Side-chain replacements in a minibinder directed at the enamine deaminase RidA

The site on RidA asks a binder to recognize an exposed strand edge lined with charged side chains, then an adjoining loop rich in proline, alanine and glycine. The first offers backbone hydrogen bonds in competition with water, while the second offers mostly small patches of nonpolar surface. A 67-residue minibinder was varied against this site. All structures and binding effects were computed, and none was measured.

Target sequence: MRRRRSQMPLERKEYPDIAPAGPTYSRAVKAGNMLFISGCTARGTPSQGKSMMEQLDVTLGRLVGVAAAEGAGPGNFAKLTCFVTSIADYQLDSQEQRALFAKHFQEQYPANSLIEISALAEPGLDVEIEAIVILD

Starting binder sequence: GEPRYLTVEVDGRTYVFARPPEELYEDFAERVRERAKKEPFFTPEFREKFLAALEEALEEFREELEQ

Folding the sequences together gives this model.
Amino acid sequence: MRRRRSQMPLERKEYPDIAPAGPTYSRAVKAGNMLFISGCTARGTPSQGKSMMEQLDVTLGRLVGVAAAEGAGPGNFAKLTCFVTSIADYQLDSQEQRALFAKHFQEQYPANSLIEISALAEPGLDVEIEAIVILD
Amino acid sequence: GEPRYLTVEVDGRTYVFARPPEELYEDFAERVRERAKKEPFFTPEFREKFLAALEEALEEFREELEQ
């Protein structure tokens, strides 16, 4: 039995002033009401090479900024996946970590995974976060 | 209402820029042109298409500001 398949065009989007992407991926892909944001970092900002919490602040800001460019607010974030180079370092500043998440998500927290990894793409990067946003 | 964003579409990719206030139009336009001219990930062919599409988008923005 054949089921009818919905054809949903993918829109590949770049946000050069918010979160510039590399050459082999899109900053975001929009599929109907879902926005898939590729992993953002502090790359190319003054926070690259700085503390993990400074990088977290920039990274969350980039994600929220991309969503805002698509008309979505912090409460439209469904899922984050957070990659950090050290969970121990990440947990040392738990009060600031909580403050940064509250600042960016206005306490409307997405589903989340926290994962430790050995390295990110460039020296000095310690935080990378990808996201799925539901558009209205 | 006036769109908050300027978009440039080239070869299936949409580039989204926050539109500046009118008084910053020329500074914004120059910044975006210079970034595109120096972007190491653009091939020469893609850069040419991007700059042409960018100029069209900038002209439309300027015309909206003059209305």
């Amino acid at each position: 039995m054949r089921r009818r398949r919905s054809q949903m065009p993918l829109e590949r989007k770049e946000y050069p002033d918010i979160a510039p992407a590399g050459p082999t991926y899109s900053r975001a892909v929009k599929a109907g009401n879902m926005l898939f944001i590729s992993g953002c970092t502090a790359r190319g900002t003054p926070s690259q090479g700085k503390s993990m919490m400074e990088q977290l602040d920039v990274t969350l800001g980039r994600l929220v900024g991309v969503a805002a460019a698509e008309g979505a607010g912090p409460g439209n974030f469904a899922k984050l996946t957070c990659f950090v180079t050290s969970i121990a370092d990440y947990q040392l500043d738990s009060q600031e970590q909580r403050a940064l998440f509250a600042k960016h998500f206005q306490e409307q927290y997405p589903a989340n995974s926290l994962i430790e990894i050995s390295a990110l793409a460039e020296p000095g990067l310690d935080v990378e976060i990808e996201a799925i946003v539901i558009l209205d | 209402g006036e769109p908050r964003y300027l978009t440039v579409e080239v070869d299936g990719r949409t580039y989204v820029f926050a539109r500046p206030p009118e008084e910053l139009y020329e500074d914004f336009a120059e910044r975006v042109r210079e970034r595109a001219k120096k972007e190491p990930f653009f091939t020469p062919e893609f850069r040419e298409k991007f700059l042409a599409a960018l100029e069209e988008a900038l002209e439309e923005f300027r015309e909206e500001l003059e209305q």

In the starting model, the binder's second strand paired with the target's strand edge, T14 making backbone hydrogen bonds to target R12 and E14, and V16 to target E14. Binder Y15, V16 and F17 lay against target E14, Y15 and P16, respectively. From the first helix, binder R35 packed against target P16, hydrogen-bonded to its backbone and formed a salt bridge with target D17. On the flanks, binder Y5 met the helical target residue A69 and binder F41 met target P23. Every replacement was made in the binder and compared with the reference, the best design up to that round.

In round 1, Y5P/R31Y/F41G reduced predicted binding. No reliable pose was obtained, so the new contacts were unknown. The binder lost the rings that had covered target A69 and P23, along with a helix arginine that had grazed target D17. Proline also lacks the amide hydrogen used in strand pairing, but the three effects could not be separated.

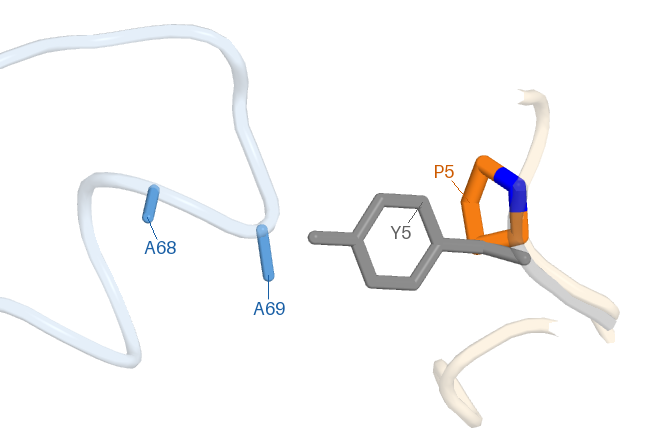
Binder Y5P near target A68 and A69, with the old side chain in gray, the new one in orange and target residues in blue. Dashes in these pictures mark polar contacts in a single prediction; some don't hold up in repeat predictions, and the text doesn't count them.

Y5F/R13E/F41G, in round 2, greatly reduced predicted binding and left the pose uncertain. Position 5 stayed aromatic, but the ring on target P23 was again removed. Binder R13, on the pairing strand, had only brushed target R12. A glutamate there may have been repelled by nearby target E14, although this was not tested alone.

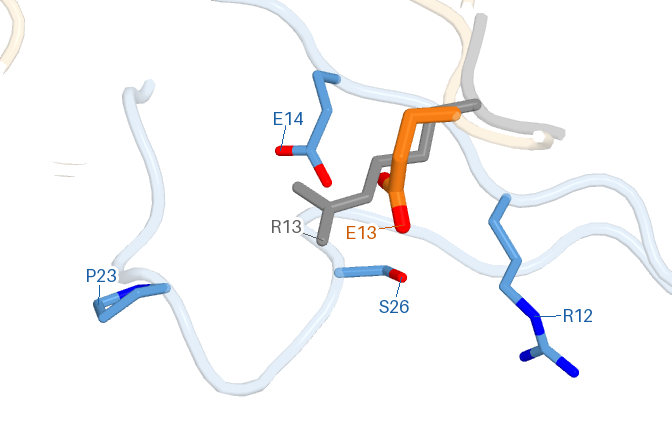
Binder R13E, overlaid on the earlier design's pose, with target R12, E14, P23 and S26.

Predicted binding also fell sharply with R13M/Y15E/R35K in round 3, and the binder could not be placed with confidence. Binder Y15 had rested against target E14, so its replacement set one carboxylate beside another while R13M removed a neighboring positive charge. Lysine kept the charge at position 35 but has fewer hydrogen-bond donors than arginine. Any of these might have contributed.

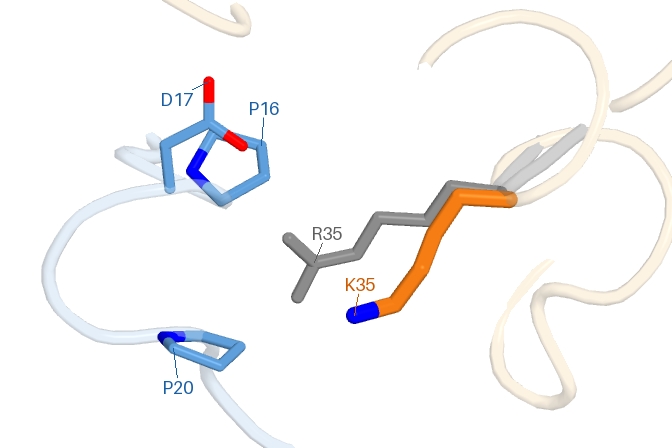
Binder R35K, superposed on the earlier design's pose, with target P16, D17 and P20.

In round 4, V16I/F17Y/P21E improved predicted binding and became the reference. Binder I16 kept the backbone pairing with target E14 and the packing on target Y15, with one more carbon in a branched side chain well suited to strands. Binder Y17 reached target D17 as well as P16, whereas loop residue E21 made no persistent contact. Elsewhere, binder R13 settled against target E14, binder F41 gained target G22, and binder R35 lost its salt bridge to target D17. Fuller coverage of the strand and loop was a plausible cause, but no single replacement could be credited.

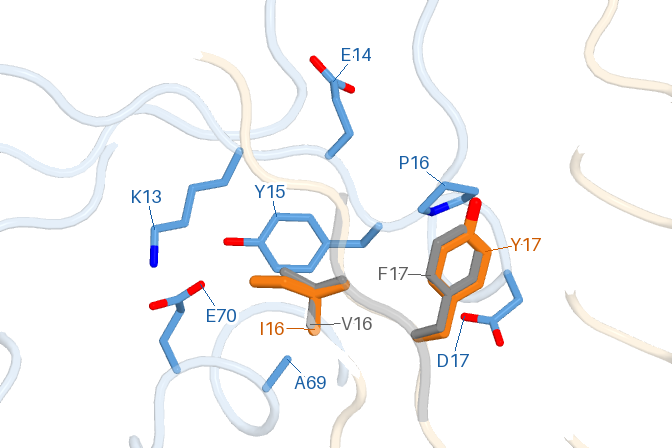
Binder V16I and F17Y with target K13 through D17, A69 and E70.

E39L alone, in round 5, caused a large reduction in predicted binding. The loop glutamate had only skimmed target P16, and leucine made no lasting contact. Packing of binder R13 on target E14 and of binder R35 on target P16 also disappeared. So marginal a contact did not explain the size of the loss; the glutamate may have helped hold neighboring binder residues in position.

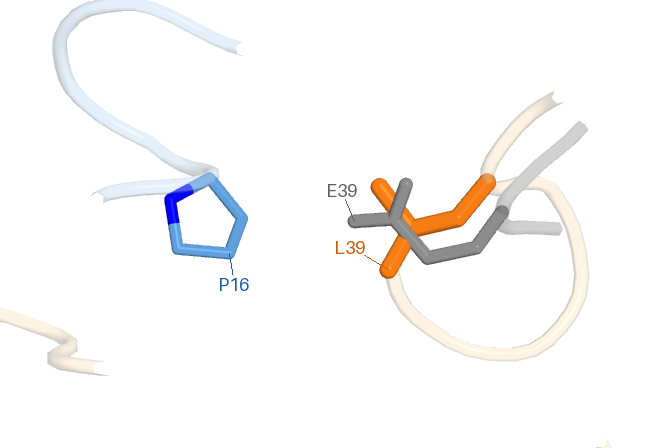
Binder E39L beside target P16.

Round 6 combined Y5P/I16V/E21D, and predicted binding was strongly reduced. Proline gave up the contact with target A69, and binder R13 no longer packed on target E14. Valine retained the same partners as isoleucine, and position 21 remained unengaged. The missing tyrosine was the most visible difference, though not an isolated one.

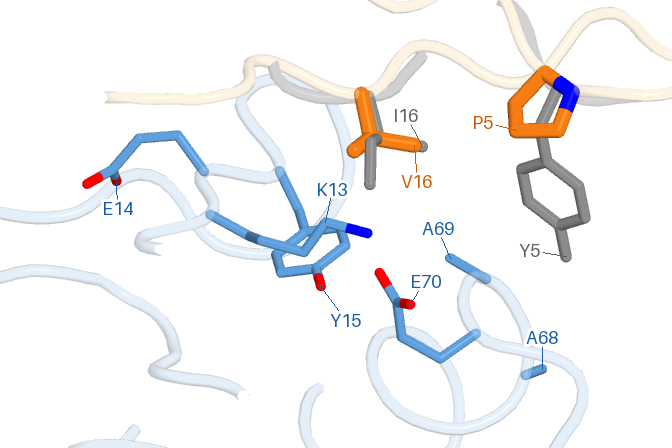
Binder I16V and Y5P with target K13 through Y15 and A68 through E70.

With A18S/E39Q/F41L in round 7, predicted binding dropped steeply and no dependable pose emerged. Binder A18 had lightly touched target D17 and I18, and F41 had covered target G22 and P23. The variant made the strand position more polar, neutralized position 39 and exchanged a flat ring for a branched chain, leaving the cause unresolved.

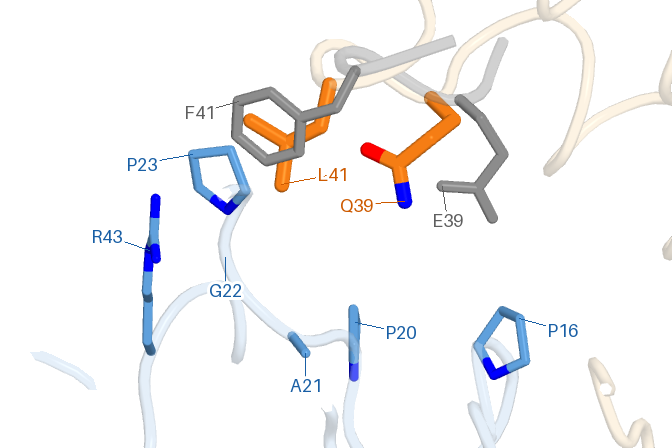
Binder F41L and E39Q near target P16, P20 through P23 and R43.

Y17L/R31I/R35P greatly reduced predicted binding in round 8, again without a trustworthy pose. All three original residues had engaged target P16 or D17: binder Y17 by packing on both, R31 through a salt bridge to the aspartate, and R35 through packing and a hydrogen bond at the proline. Besides removing these side chains together, the variant put a proline into the binder's helix, which probably distorted it.

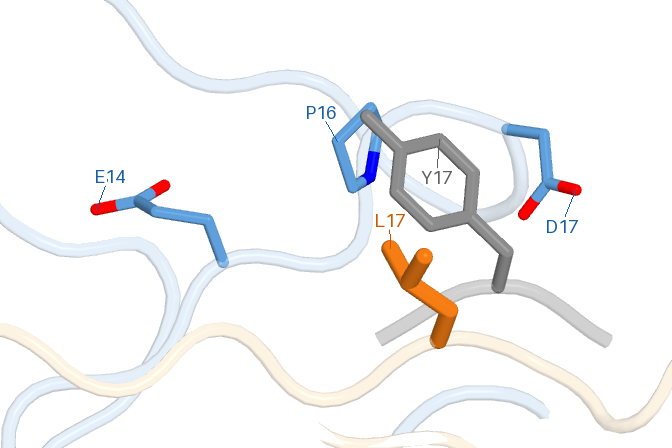
Binder Y17L, placed on the earlier design's pose, with target E14, P16 and D17.

The single replacement Y5S reduced predicted binding in round 9. Serine made no stable contact with target A69, and three other packing contacts vanished: binder R13 with target E14, binder T14 with target K13, and binder R35 with target P16. This suggested that a large side chain on the first strand, resting on the alanine's methyl group, steadied the rest of the interface.

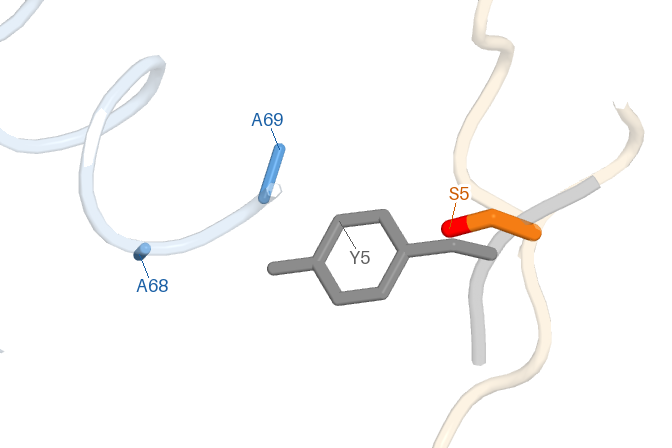
Binder Y5S opposite target A68 and A69.

In round 10, Y5I/T14S/F41M lowered predicted binding. Isoleucine still reached target A69, and methionine still lay over target G22 and P23. Binder S14 preserved the backbone hydrogen bonds but, lacking threonine's methyl group, ceased to pack on target K13. That loss, serine's weaker preference for strands, or a poorer fit on either flank could have been responsible.

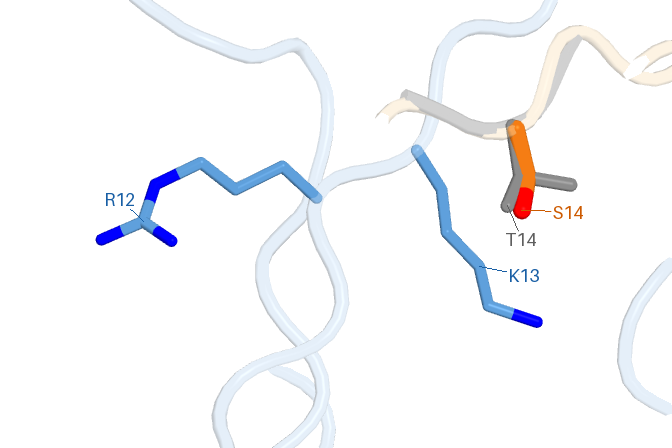
Binder T14S alongside target R12 and K13.

Predicted binding was reduced by T14V/Y15F/F41K in round 11. Binder V14 and F15 kept their predecessors' contacts. Binder K41 retained packing on target G22 and P23, and added a salt bridge to target E14 and hydrogen bonds to the backbone of target G22 and Y25. Meanwhile, binder R13 lost both its packing and its salt bridge with target E14. The lysine may simply have displaced the arginine, while paying to shed water from its own charge.

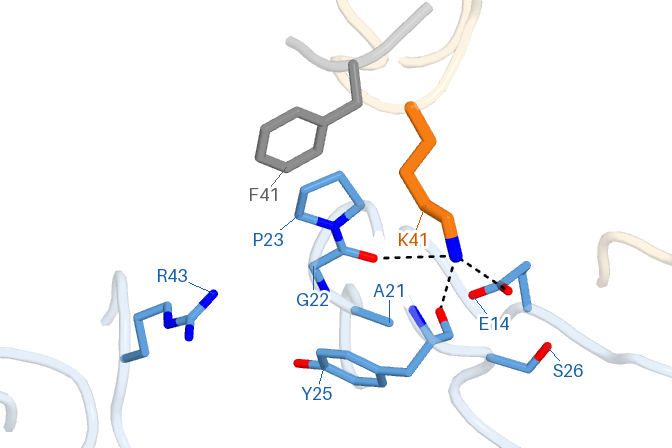
Binder F41K with target E14, A21 through P23, Y25 and S26.

Y5D, tested by itself in round 12, produced a large fall in predicted binding and an unreliable pose. Like serine, aspartate is short and polar and would cover little of target A69. Its charge, close to target E70, and its poor fit to strands may explain why it fared worse than serine.

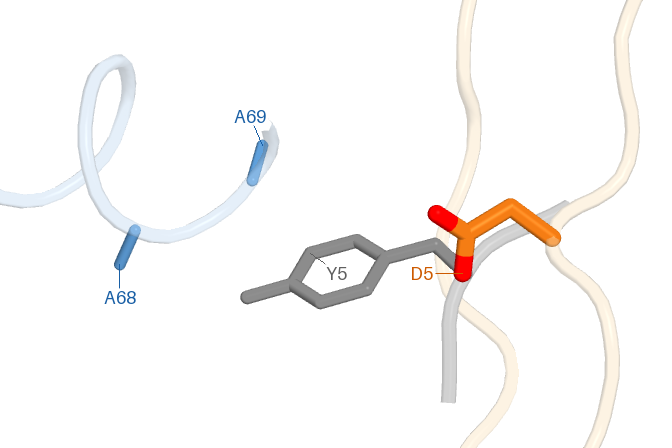
Binder Y5D near target A68 and A69.

In round 13, F41Y left predicted binding essentially unchanged, and the reference was retained. Tyrosine lay on target G22 and P23 just as phenylalanine had. The added hydroxyl found no partner and appeared to be tolerated without benefit.

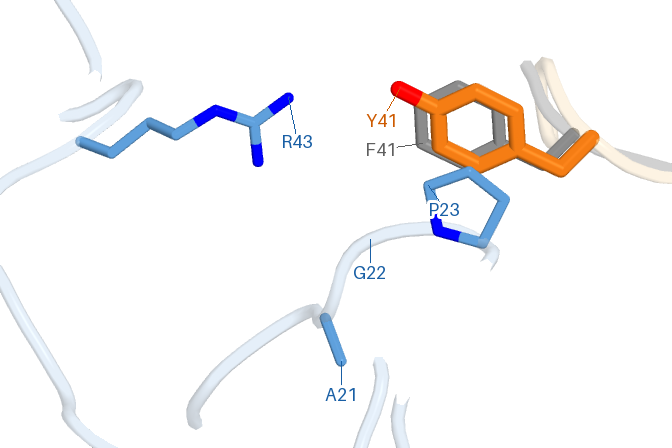
Binder F41Y with target A21 through P23 and R43.

Y15F/E39K/F41L markedly reduced predicted binding in round 14, and the pose was too uncertain to assign contacts. The variant removed a hydroxyl from the ring lying on target E14, reversed the charge at binder position 39 and replaced the ring over target G22 and P23. The result agreed with the sensitivity of position 39 in round 5, without isolating it.

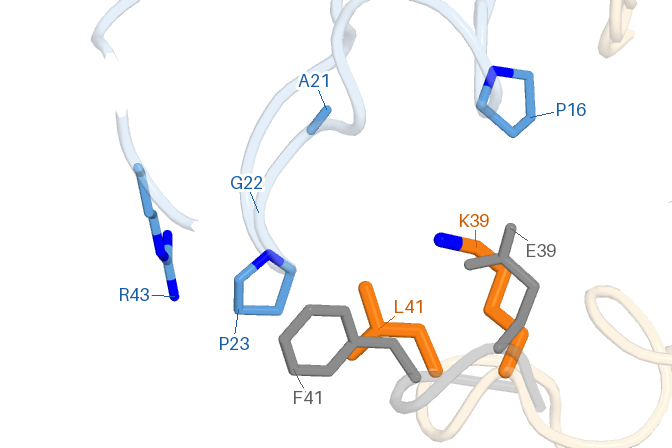
Binder F41L and E39K with target P16, A21 through P23 and R43.

In round 15, R35M greatly improved predicted binding and was carried forward in the new reference. Methionine gave up arginine's hydrogen bond to the backbone of target P16 but packed on both P16 and D17. Binder A18 gained packing on target I18, while binder T14 lost its contact with target K13. With binder R31 already pairing with target D17, a second arginine may have been unnecessary. A flexible, uncharged chain could presumably cover the proline at a lower cost in desolvation.

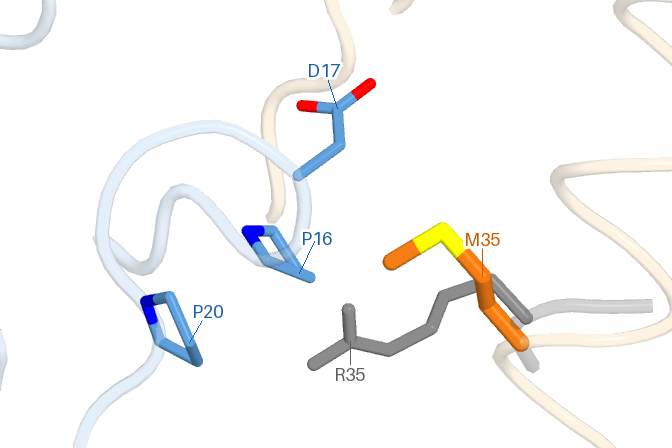
Binder R35M with target P16, D17 and P20.

F41N, in round 16, made no appreciable difference to predicted binding and was not adopted. Asparagine kept the contact with target P23, lost that with G22 and formed a hydrogen bond to the backbone of target A21. The polar contact apparently offset the lost packing, so a ring was not essential here in this background.

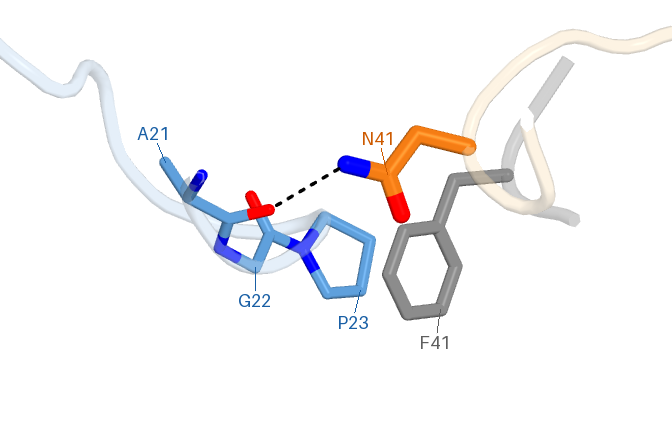
Binder F41N beside target A21, G22 and P23.

Round 17 introduced Y5P/E23N/K49R, which sharply reduced predicted binding. Binder positions 23 and 49, in a loop and the second helix, had no sustained target contact before or after. Proline again abandoned target A69, and packing was lost between binder R13, Y17 and A18 and target E14, D17 and I18, respectively, although binder F41 gained target A21. The resemblance to Y5S pointed to position 5 as the likeliest cause.

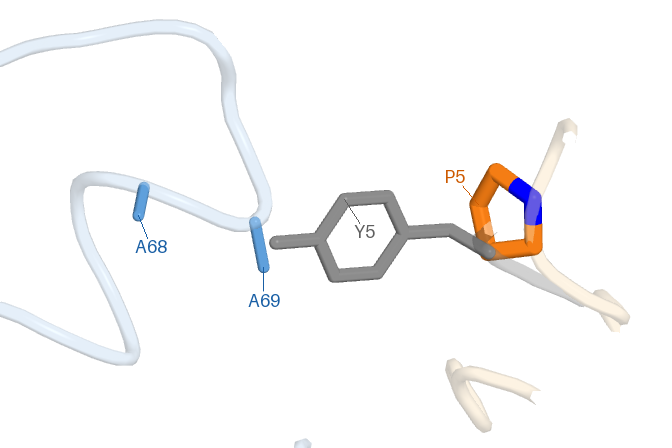
Binder Y5P facing target A68 and A69.

With A18V in round 18, predicted binding was about the same, and the reference stood. Valine, like alanine, packed on target I18 and hydrogen-bonded through its backbone to target D17. The two extra carbons reached no new partner.

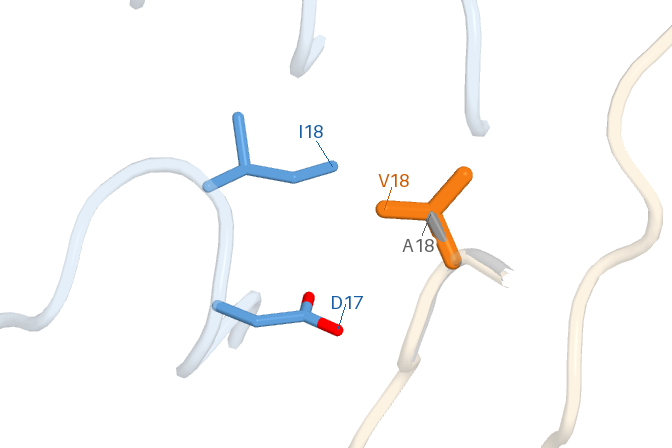
Binder A18V with target D17 and I18.

The best design overall was that of round 15, carrying V16I/F17Y/P21E/R35M. Its interface was modelled with confidence, and its predicted binding was greatly improved over the start.

Final binder sequence: GEPRYLTVEVDGRTYIYARPEEELYEDFAERVREMAKKEPFFTPEFREKFLAALEEALEEFREELEQ

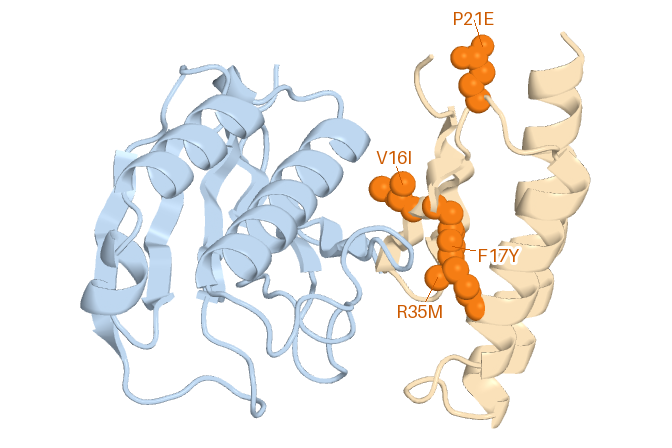
The final complex, with the target in pale blue, the binder in pale orange and side chains that differ from the start as orange spheres.

Taken together, the predictions favored a binder strand paired through T14 and I16 with the backbone of target R12 and E14. Binder R13 and Y15 met the side chain of target E14, and a branched nonpolar residue at 16 lay on target Y15. Around target P16 and D17, the preferred arrangement was an aromatic residue at binder position 17, a salt-bridging arginine at 31 and methionine at 35. Of these three, only the methionine was tested alone. Alanine or valine served equally at binder position 18, against target I18.

On the flanks, the predictions favored tyrosine at binder position 5, over target A69, and retention of glutamate at 39 despite its minimal contact. Position 41 was more permissive, with tyrosine or asparagine matching phenylalanine against target P23. Short polar or acidic residues at 5 and leucine at 39 were disfavored on their own. Proline at 5 or 35 and acidic residues at 13 or 15 also appeared best avoided, although they occurred only in combinations. Added polar contacts did not guarantee better predicted binding, and the largest gain came from trading a hydrogen bond for nonpolar packing.